The target is urease accessory protein UreE from Oscillatoriales, possibly just one domain of it.

Target sequence: MLVFTQKLAPDLDRIPDWTIALTAEQRTKTRQHIDIPGADRMTLCLDRGVNISEGDRLISETGDKVVAIVAQPEPVITVTAQTNLDLIRAAYHLGNRHVPLEITSQYLRLEPDGVLADLLIKLGCHVTQEIAPFYPDRGAYHGHDH

Starting antibody Fv, numbered sequentially along each chain: VH: EVQLQQSGPELVQPGASVKISCKTSGYTITDRYIHWVKQSHGKSLEWIGGIDPEDDKTSYKQSFKDKATLTVDKSSSTAYMELNSLTSEDSAVYYCATGQFRYWGQGTLVTVSA VL: DILLTQSPAILSVSPGERVSFSCRASQSVEFYLHWFQQRINGSPRLLIEYILHPASGIPSRFSGSGSGTDFTLTINSVESEDIADYYCQQTGSSIITFGSGTKLEIK

Predicted starting complex, target first:
Amino acid sequence: MLVFTQKLAPDLDRIPDWTIALTAEQRTKTRQHIDIPGADRMTLCLDRGVNISEGDRLISETGDKVVAIVAQPEPVITVTAQTNLDLIRAAYHLGNRHVPLEITSQYLRLEPDGVLADLLIKLGCHVTQEIAPFYPDRGAYHGHDH
Amino acid sequence: EVQLQQSGPELVQPGASVKISCKTSGYTITDRYIHWVKQSHGKSLEWIGGIDPEDDKTSYKQSFKDKATLTVDKSSSTAYMELNSLTSEDSAVYYCATGQFRYWGQGTLVTVSA
Amino acid sequence: DILLTQSPAILSVSPGERVSFSCRASQSVEFYLHWFQQRINGSPRLLIEYILHPASGIPSRFSGSGSGTDFTLTINSVESEDIADYYCQQTGSSIITFGSGTKLEIK
């Protein structure tokens, strides 16, 4: 059983032994078990408050194994609009509902939700369901237990 | 910096065996699973199998279970693949790879003379 | 074993054109789909892992997309150095398989 306990410093040039894909939700968990096809199971056991981001490298408790993290492609709703103002308004309405959002100058992304998709269409947005990496902002509105 | 150096080309007779080496450098050999891949001329890549150098556990594609034998010599940081009972269908380039296929050897051409 | 079928077998395009390579799996491989480039006389090179993540040092003109059984590799603006064979690969089962390959030619 491999246990990974710390993030490597960004400037350390260690070659990863594995690359694993984690969803946005999985990247919020400091303790979890991960099954890698064709490899041993591993456990992430990071200190509380440690955030996992794409490109992070984690080191094993023994110090000799490294895993690199990428964002697992997952179901998302991608939101576009004809004007930047419409997109900004959509982000405001979704923020009022405490929706975890990926916000960019060209689109928004959120977890699939039929009710929110209908809202976004009513706001004049174009909504597409697709499989993509998801990078929600952690923002000041996030809950302590989330 | 990670390098896989394979042994040179082999010209062999039908029915013989050949042993291809894959010497690793730039990392500790027990850290990574080692894969072997066949590529016949003008054809796609075909996974043969792999070996975990930590415990010598192997996995083989079914069609290669009786054809290929994978081993590792930890002291020399070298992986080996032996192919037995060679036929013309075994003529191909053979690769070793590691790091989830990030690093590949240069390939070893095996030619089984008709 | 999971069969990966690539189409077309040969793509012939002009420099600067956008090109797409198709890979279809016989059953779902979830997100365990990867892409490789192989130039003539060269070893395979990892381009894209987990459908859409470029490997280290891969130019931004390469991208991947798809899900489940249908996957696409795209070169946004083909350059002469992109002449190569392209393969998809799945690692979602204990038996790893590669696609049939697509050869890219420049007119």

All the structures and effects described here come from computational prediction, not from measurement.

The first variant is heavy-chain Tyr103Arg, in CDR-H3, and binding to the target rises in the model. The tyrosine lies against target Ile15, which the arginine only grazes. Elsewhere, heavy-chain Tyr33 picks up target Ala39 and heavy-chain Gln100 picks up target Ile36. The benefit may come from a small adjustment of the whole pose, since the arginine's own contact does not explain it. Arg103 is carried forward.

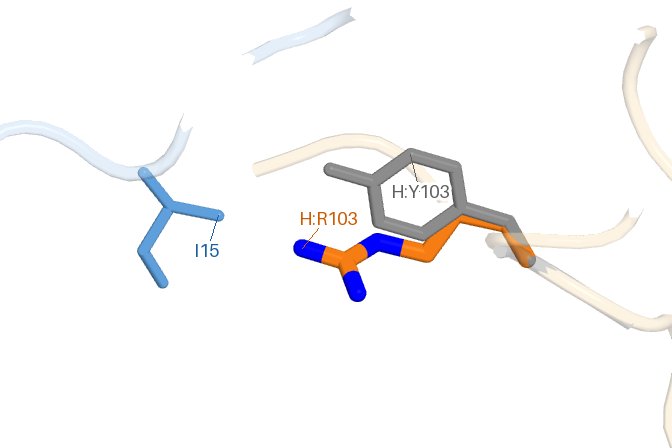
Heavy-chain Tyr103Arg beside target Ile15, with the old binder laid onto the new pose, the old side chain in gray, the new one in orange and target residues in blue. Here and below, any dashes link polar atoms that lie close in one sampled model; the description keeps to bonds found in a majority of the models.

With light-chain His53Gly, in CDR-L2, affinity probably sinks far below that of the best design so far. The histidine rests against target Val70 and Ala71 and hydrogen bonds to the Ala71 backbone. With glycine, the model cannot place the binder reliably, so there are no new contacts to interpret. Losing a side chain that provides both surface contact and a polar anchor is a plausible cause, as is a floppier loop. His53 stays.

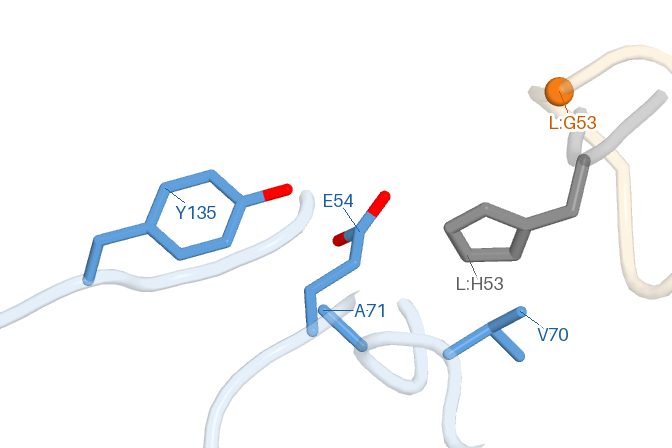
Light-chain His53Gly, with target Glu54, Val70, Ala71 and Tyr135.

For light-chain Phe31Asn, in CDR-L1, the computed result is much weaker binding. The phenyl ring covers target Ala21, Gln72 and Pro73, while asparagine reaches only Gln72. Alanine and proline offer nonpolar surfaces that suit a flat ring, and a small amide is likely a poor substitute there. Phe31 is kept.

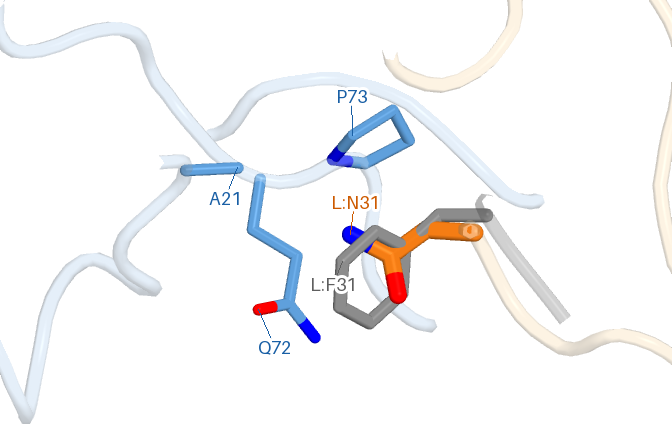
Light-chain Phe31Asn, with target Ala21, Gln72 and Pro73.

After heavy-chain Tyr33Arg/Arg102Lys, the predicted affinity is higher. In CDR-H1, Tyr33 touches target Gly38 and Ala39; Arg33 keeps Ala39 and adds a backbone hydrogen bond with target Asp40. In CDR-H3, Arg102 hydrogen bonds to target Thr19, and Lys102 preserves that bond while also lying along target Asp17, Trp18 and Thr19. The slimmer lysine may settle more closely against this stretch, with its positive charge suited to the nearby aspartate. Neither replacement is tested alone, so the credit cannot be divided. Both are carried forward.

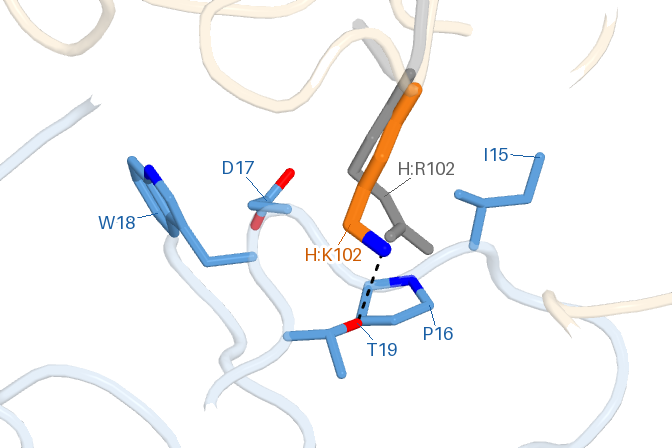
Heavy-chain Arg102Lys, with target Ile15, Pro16, Asp17, Trp18 and Thr19.

Next comes heavy-chain Thr28Asn, in CDR-H1, and modelled binding holds about steady. Neither residue makes a consistent contact with the target, so exchanging one small polar side chain for another presumably leaves the interface as it is. The design retains Thr28.

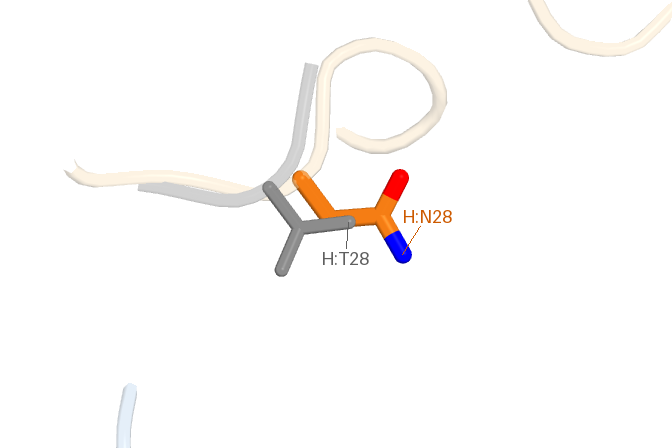
Heavy-chain Thr28Asn, with no target residue close enough to be drawn.

The affinity of the light-chain Ile51Tyr variant probably stays level with the best design so far. Both side chains at this CDR-L2 position lean on target Pro73, so the larger ring finds no additional partner. Meanwhile, light-chain Ser56 gains a hydrogen bond to the backbone of target Arg14, and light-chain Ser67 loses touch with target Ile131. The position seems to accept either a branched or an aromatic side chain over the proline. Ile51 remains.

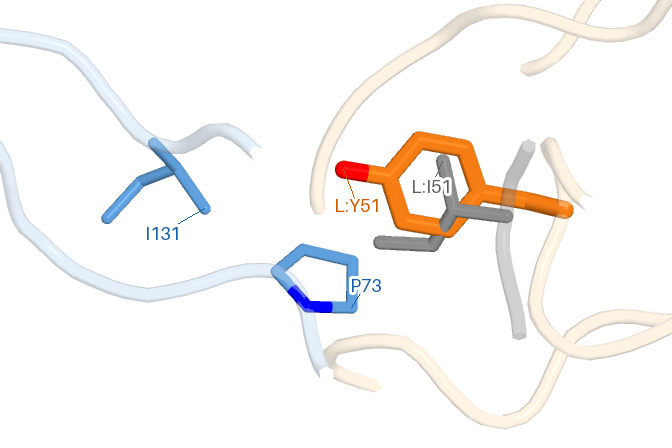
Light-chain Ile51Tyr, with target Pro73 and Ile131.

For heavy-chain Asp31Gly, in CDR-H1, the calculation gives tighter binding. The aspartate forms a salt bridge with target Lys65, but it also sits close to the like charge of target Asp64. Glycine gives up both interactions and only brushes target Trp18 and Lys65.

The neighbors then rearrange. Heavy-chain Thr30 makes a backbone hydrogen bond with target Lys65, and heavy-chain Arg32 bonds to the backbone of target Asp64, though this brings it near the positive Lys65. Heavy-chain Arg32, Arg33 and Gln100 lose their contacts with target Trp18, Ala39 and Ile36, respectively. My reading is that relieving the acid-acid repulsion and letting the loop resettle is worth more than the salt bridge. Gly31 is carried forward.

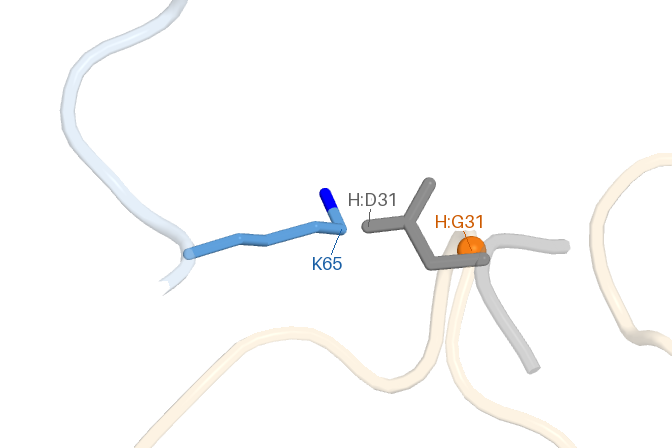
Heavy-chain Asp31Gly, with target Lys65.

After light-chain Tyr50Thr/Ser94Asn, the expected affinity is much lower. Tyr50, in CDR-L2, spreads across target Thr19, Ile20, Ala21 and Val70 and hydrogen bonds to the Thr19 backbone. Threonine only skims target Ala21, Val70 and Pro73. In CDR-L3, Asn94 gains a hydrogen bond to the backbone of target Gly38, which the serine hardly reaches. Heavy-chain Arg32 also comes away from target Asp64 and Lys65. The missing ring is the likelier cause, although this pair cannot establish that by itself. Neither replacement is kept.

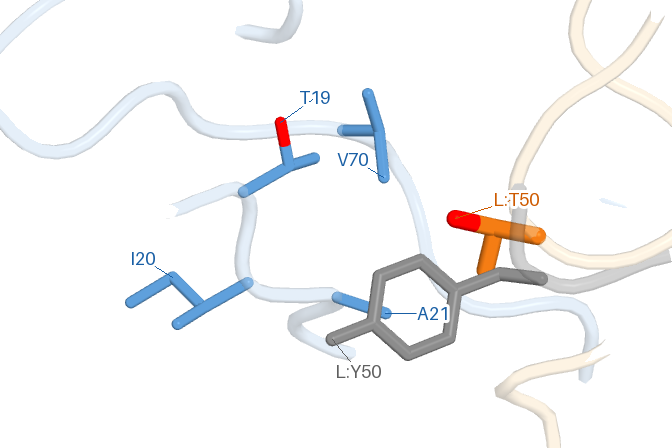
Light-chain Tyr50Thr, with target Thr19, Ile20, Ala21 and Val70.

With heavy-chain Arg103Trp, binding drops in the model. In the best design so far, Arg103 has settled against target Ile15 and hydrogen bonds to its backbone. Tryptophan keeps the nonpolar contact but not the bond, and heavy-chain Arg32 again loses target Asp64 and Lys65. Like the original tyrosine, it suggests that a ring against Ile15 is less useful than a long, flexible hydrogen bond donor. Arg103 stays.

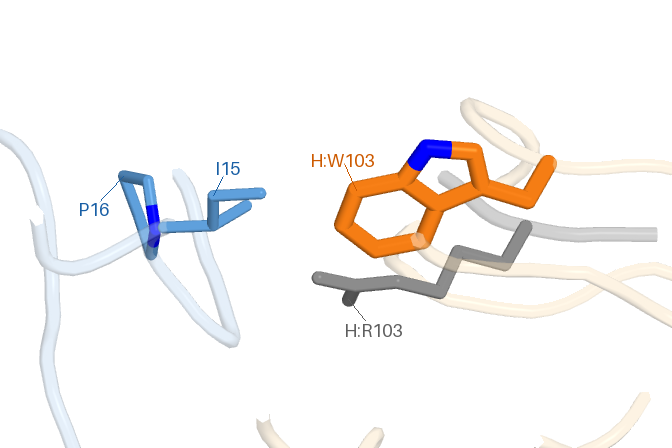
Heavy-chain Arg103Trp, with target Ile15 and Pro16.

The heavy-chain Arg103Glu variant probably falls below the best design so far in affinity. Glutamate cannot donate a hydrogen bond to a backbone carbonyl, and it makes no lasting contact with the target. CDR-H1 shifts as well: heavy-chain Thr28 gains a backbone hydrogen bond with target Lys65, Arg33 regains target Ala39, and Arg32 trades target Asp64 and Lys65 for Trp18. Those gains apparently do not cover the losses, and the arginine is retained.

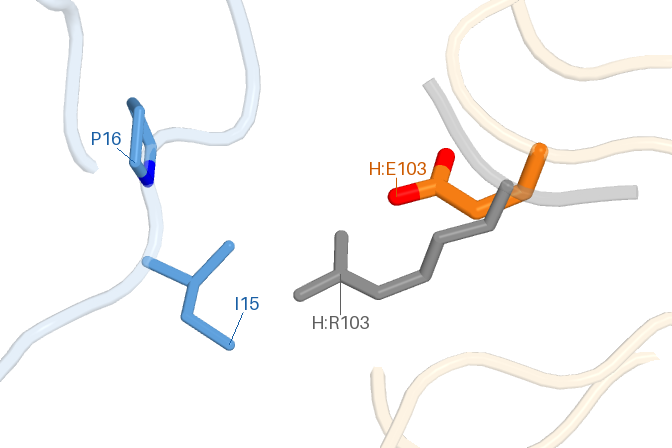
Heavy-chain Arg103Glu, with target Ile15 and Pro16.

Combining heavy-chain Arg32His with light-chain Glu49Ser gives far weaker computed binding. Arg32 forms a salt bridge with target Asp17, reaches across to target Lys65 and bonds to the backbone of target Asp64. The shorter, mostly neutral histidine holds only Asp17, by contact and a hydrogen bond. Glu49, a framework residue, touches and hydrogen bonds to target Thr19, which serine appears too short to reach. Heavy-chain Lys102 also loses target Ile15, Pro16 and Asp17. Either replacement, or both, could be responsible for loosening the hold on this segment, and neither is adopted.

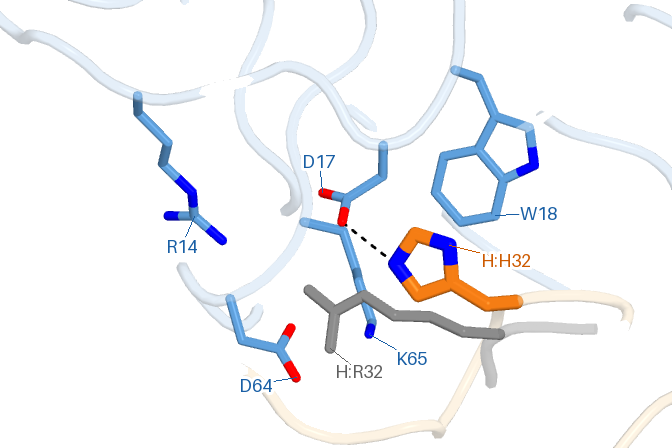
Heavy-chain Arg32His, with target Arg14, Asp17, Trp18, Asp64 and Lys65.

After light-chain Tyr50Val, the predicted affinity is far lower. Valine touches target Val70 and Pro73 but gives up Thr19, Ile20 and Ala21, along with the tyrosine's hydrogen bond. Heavy-chain Thr30 and Arg32 lose their grip on target Lys65, while heavy-chain Val2 picks up target Ile15. This variant shows that shrinking position 50 can cause a large predicted loss by itself, and it suggests that being hydrophobic is not enough without the reach. Tyr50 stays.

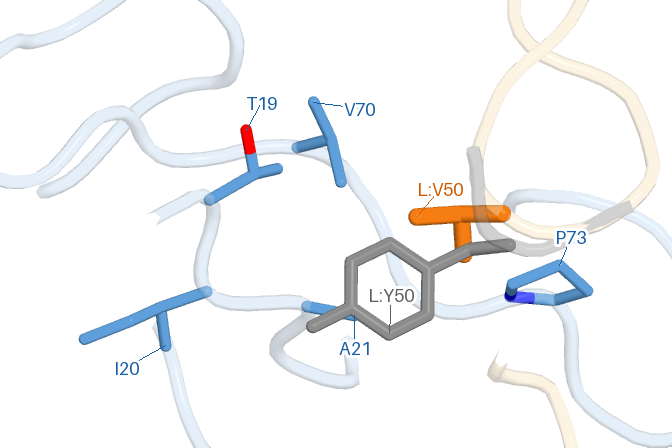
Light-chain Tyr50Val, with target Thr19, Ile20, Ala21, Val70 and Pro73.

With light-chain Tyr50Phe, modelled binding is essentially unchanged. Removing the hydroxyl costs the hydrogen bond to the target Thr19 backbone, and the contacts with target Ile20 and Val70 go too, but the ring still lies over Thr19 and Ala21. Set beside valine and threonine, this points to the ring as the important feature and the hydroxyl as dispensable. With nothing gained, the tyrosine remains.

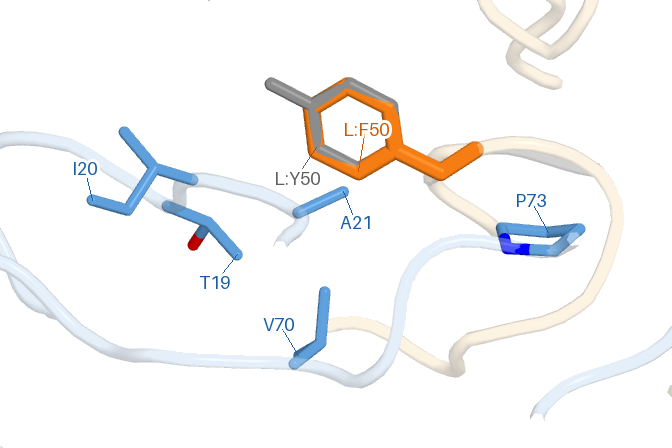
Light-chain Tyr50Phe, with target Thr19, Ile20, Ala21, Val70 and Pro73.

The light-chain Phe31His variant probably matches the best design so far in affinity. Histidine keeps target Gln72 but loses Ala21 and Pro73. Elsewhere, heavy-chain Arg32 gains target Trp18 and light-chain Tyr50 loses target Val70. Asparagine at this position also touches only Gln72 yet fares far worse, so the contacts do not explain the difference. A flat ring may be what matters, although the two variants are built on different heavy chains. Phe31 is retained.

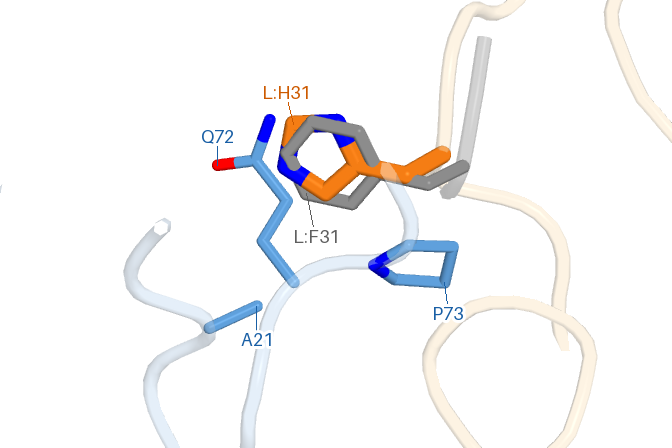
Light-chain Phe31His, with target Ala21, Gln72 and Pro73.

For heavy-chain Arg103Ile, the computed result is weaker binding. Isoleucine might seem a natural partner for target Ile15, but it makes no stable contact, and the arginine's backbone hydrogen bond is gone. Heavy-chain Arg32 loses its bond to target Asp64, and heavy-chain Lys102 loses target Ile15 and Asp17. As with tryptophan and glutamate, the disturbance spreads to CDR-H1, which suggests that Arg103 helps position its neighbors. It stays.

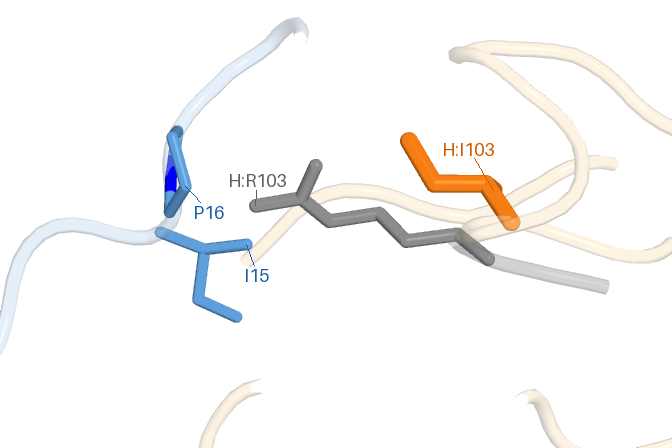
Heavy-chain Arg103Ile, with target Ile15 and Pro16.

The best design overall carries heavy-chain Asp31Gly/Tyr33Arg/Arg102Lys/Tyr103Arg with the original light chain. It is predicted to bind far better than the starting design, and its interface is modelled with confidence.

Final sequence: VH: EVQLQQSGPELVQPGASVKISCKTSGYTITGRRIHWVKQSHGKSLEWIGGIDPEDDKTSYKQSFKDKATLTVDKSSSTAYMELNSLTSEDSAVYYCATGQFKRWGQGTLVTVSA VL: DILLTQSPAILSVSPGERVSFSCRASQSVEFYLHWFQQRINGSPRLLIEYILHPASGIPSRFSGSGSGTDFTLTINSVESEDIADYYCQQTGSSIITFGSGTKLEIK

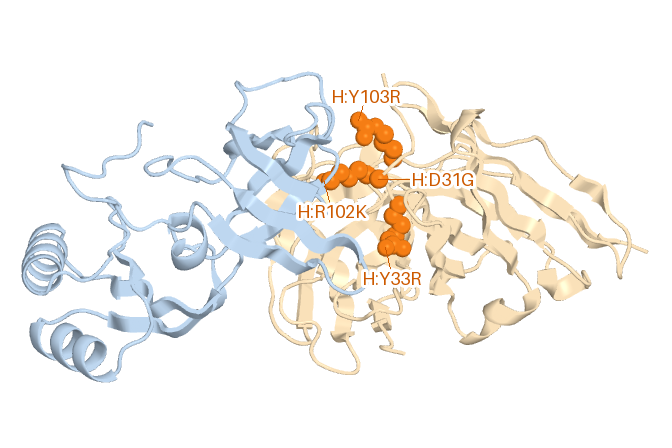
The whole final complex, with the target in pale blue, the binder in pale orange and the side chains that differ from the start as orange spheres.

For this target, the predictions favor a light chain that lays rings over the surface formed by target Thr19 to Ala21 and Val70 to Pro73. That means tyrosine or phenylalanine at light-chain position 50, phenylalanine or histidine at 31, and histidine retained at 53. Light-chain position 51 tolerates isoleucine or tyrosine.

On the heavy chain, they favor long, positively charged side chains along target Ile15 to Thr19: Arg103 at the Ile15 backbone, Lys102 beside it and Arg32 paired with Asp17. The evidence is firmest for Arg103, because Lys102 is tested only together with Arg33, which has no steady contact in the final model, and Arg32 only together with light-chain Glu49, which is also worth keeping. Glycine at heavy-chain position 31 appears to let CDR-H1 hydrogen bond with target Asp64 and Lys65.

The predictions argue against small side chains in place of those light-chain rings, against aromatic, branched or acidic residues at heavy-chain position 103, and against aspartate at heavy-chain position 31, where its salt bridge comes with a like charge next door.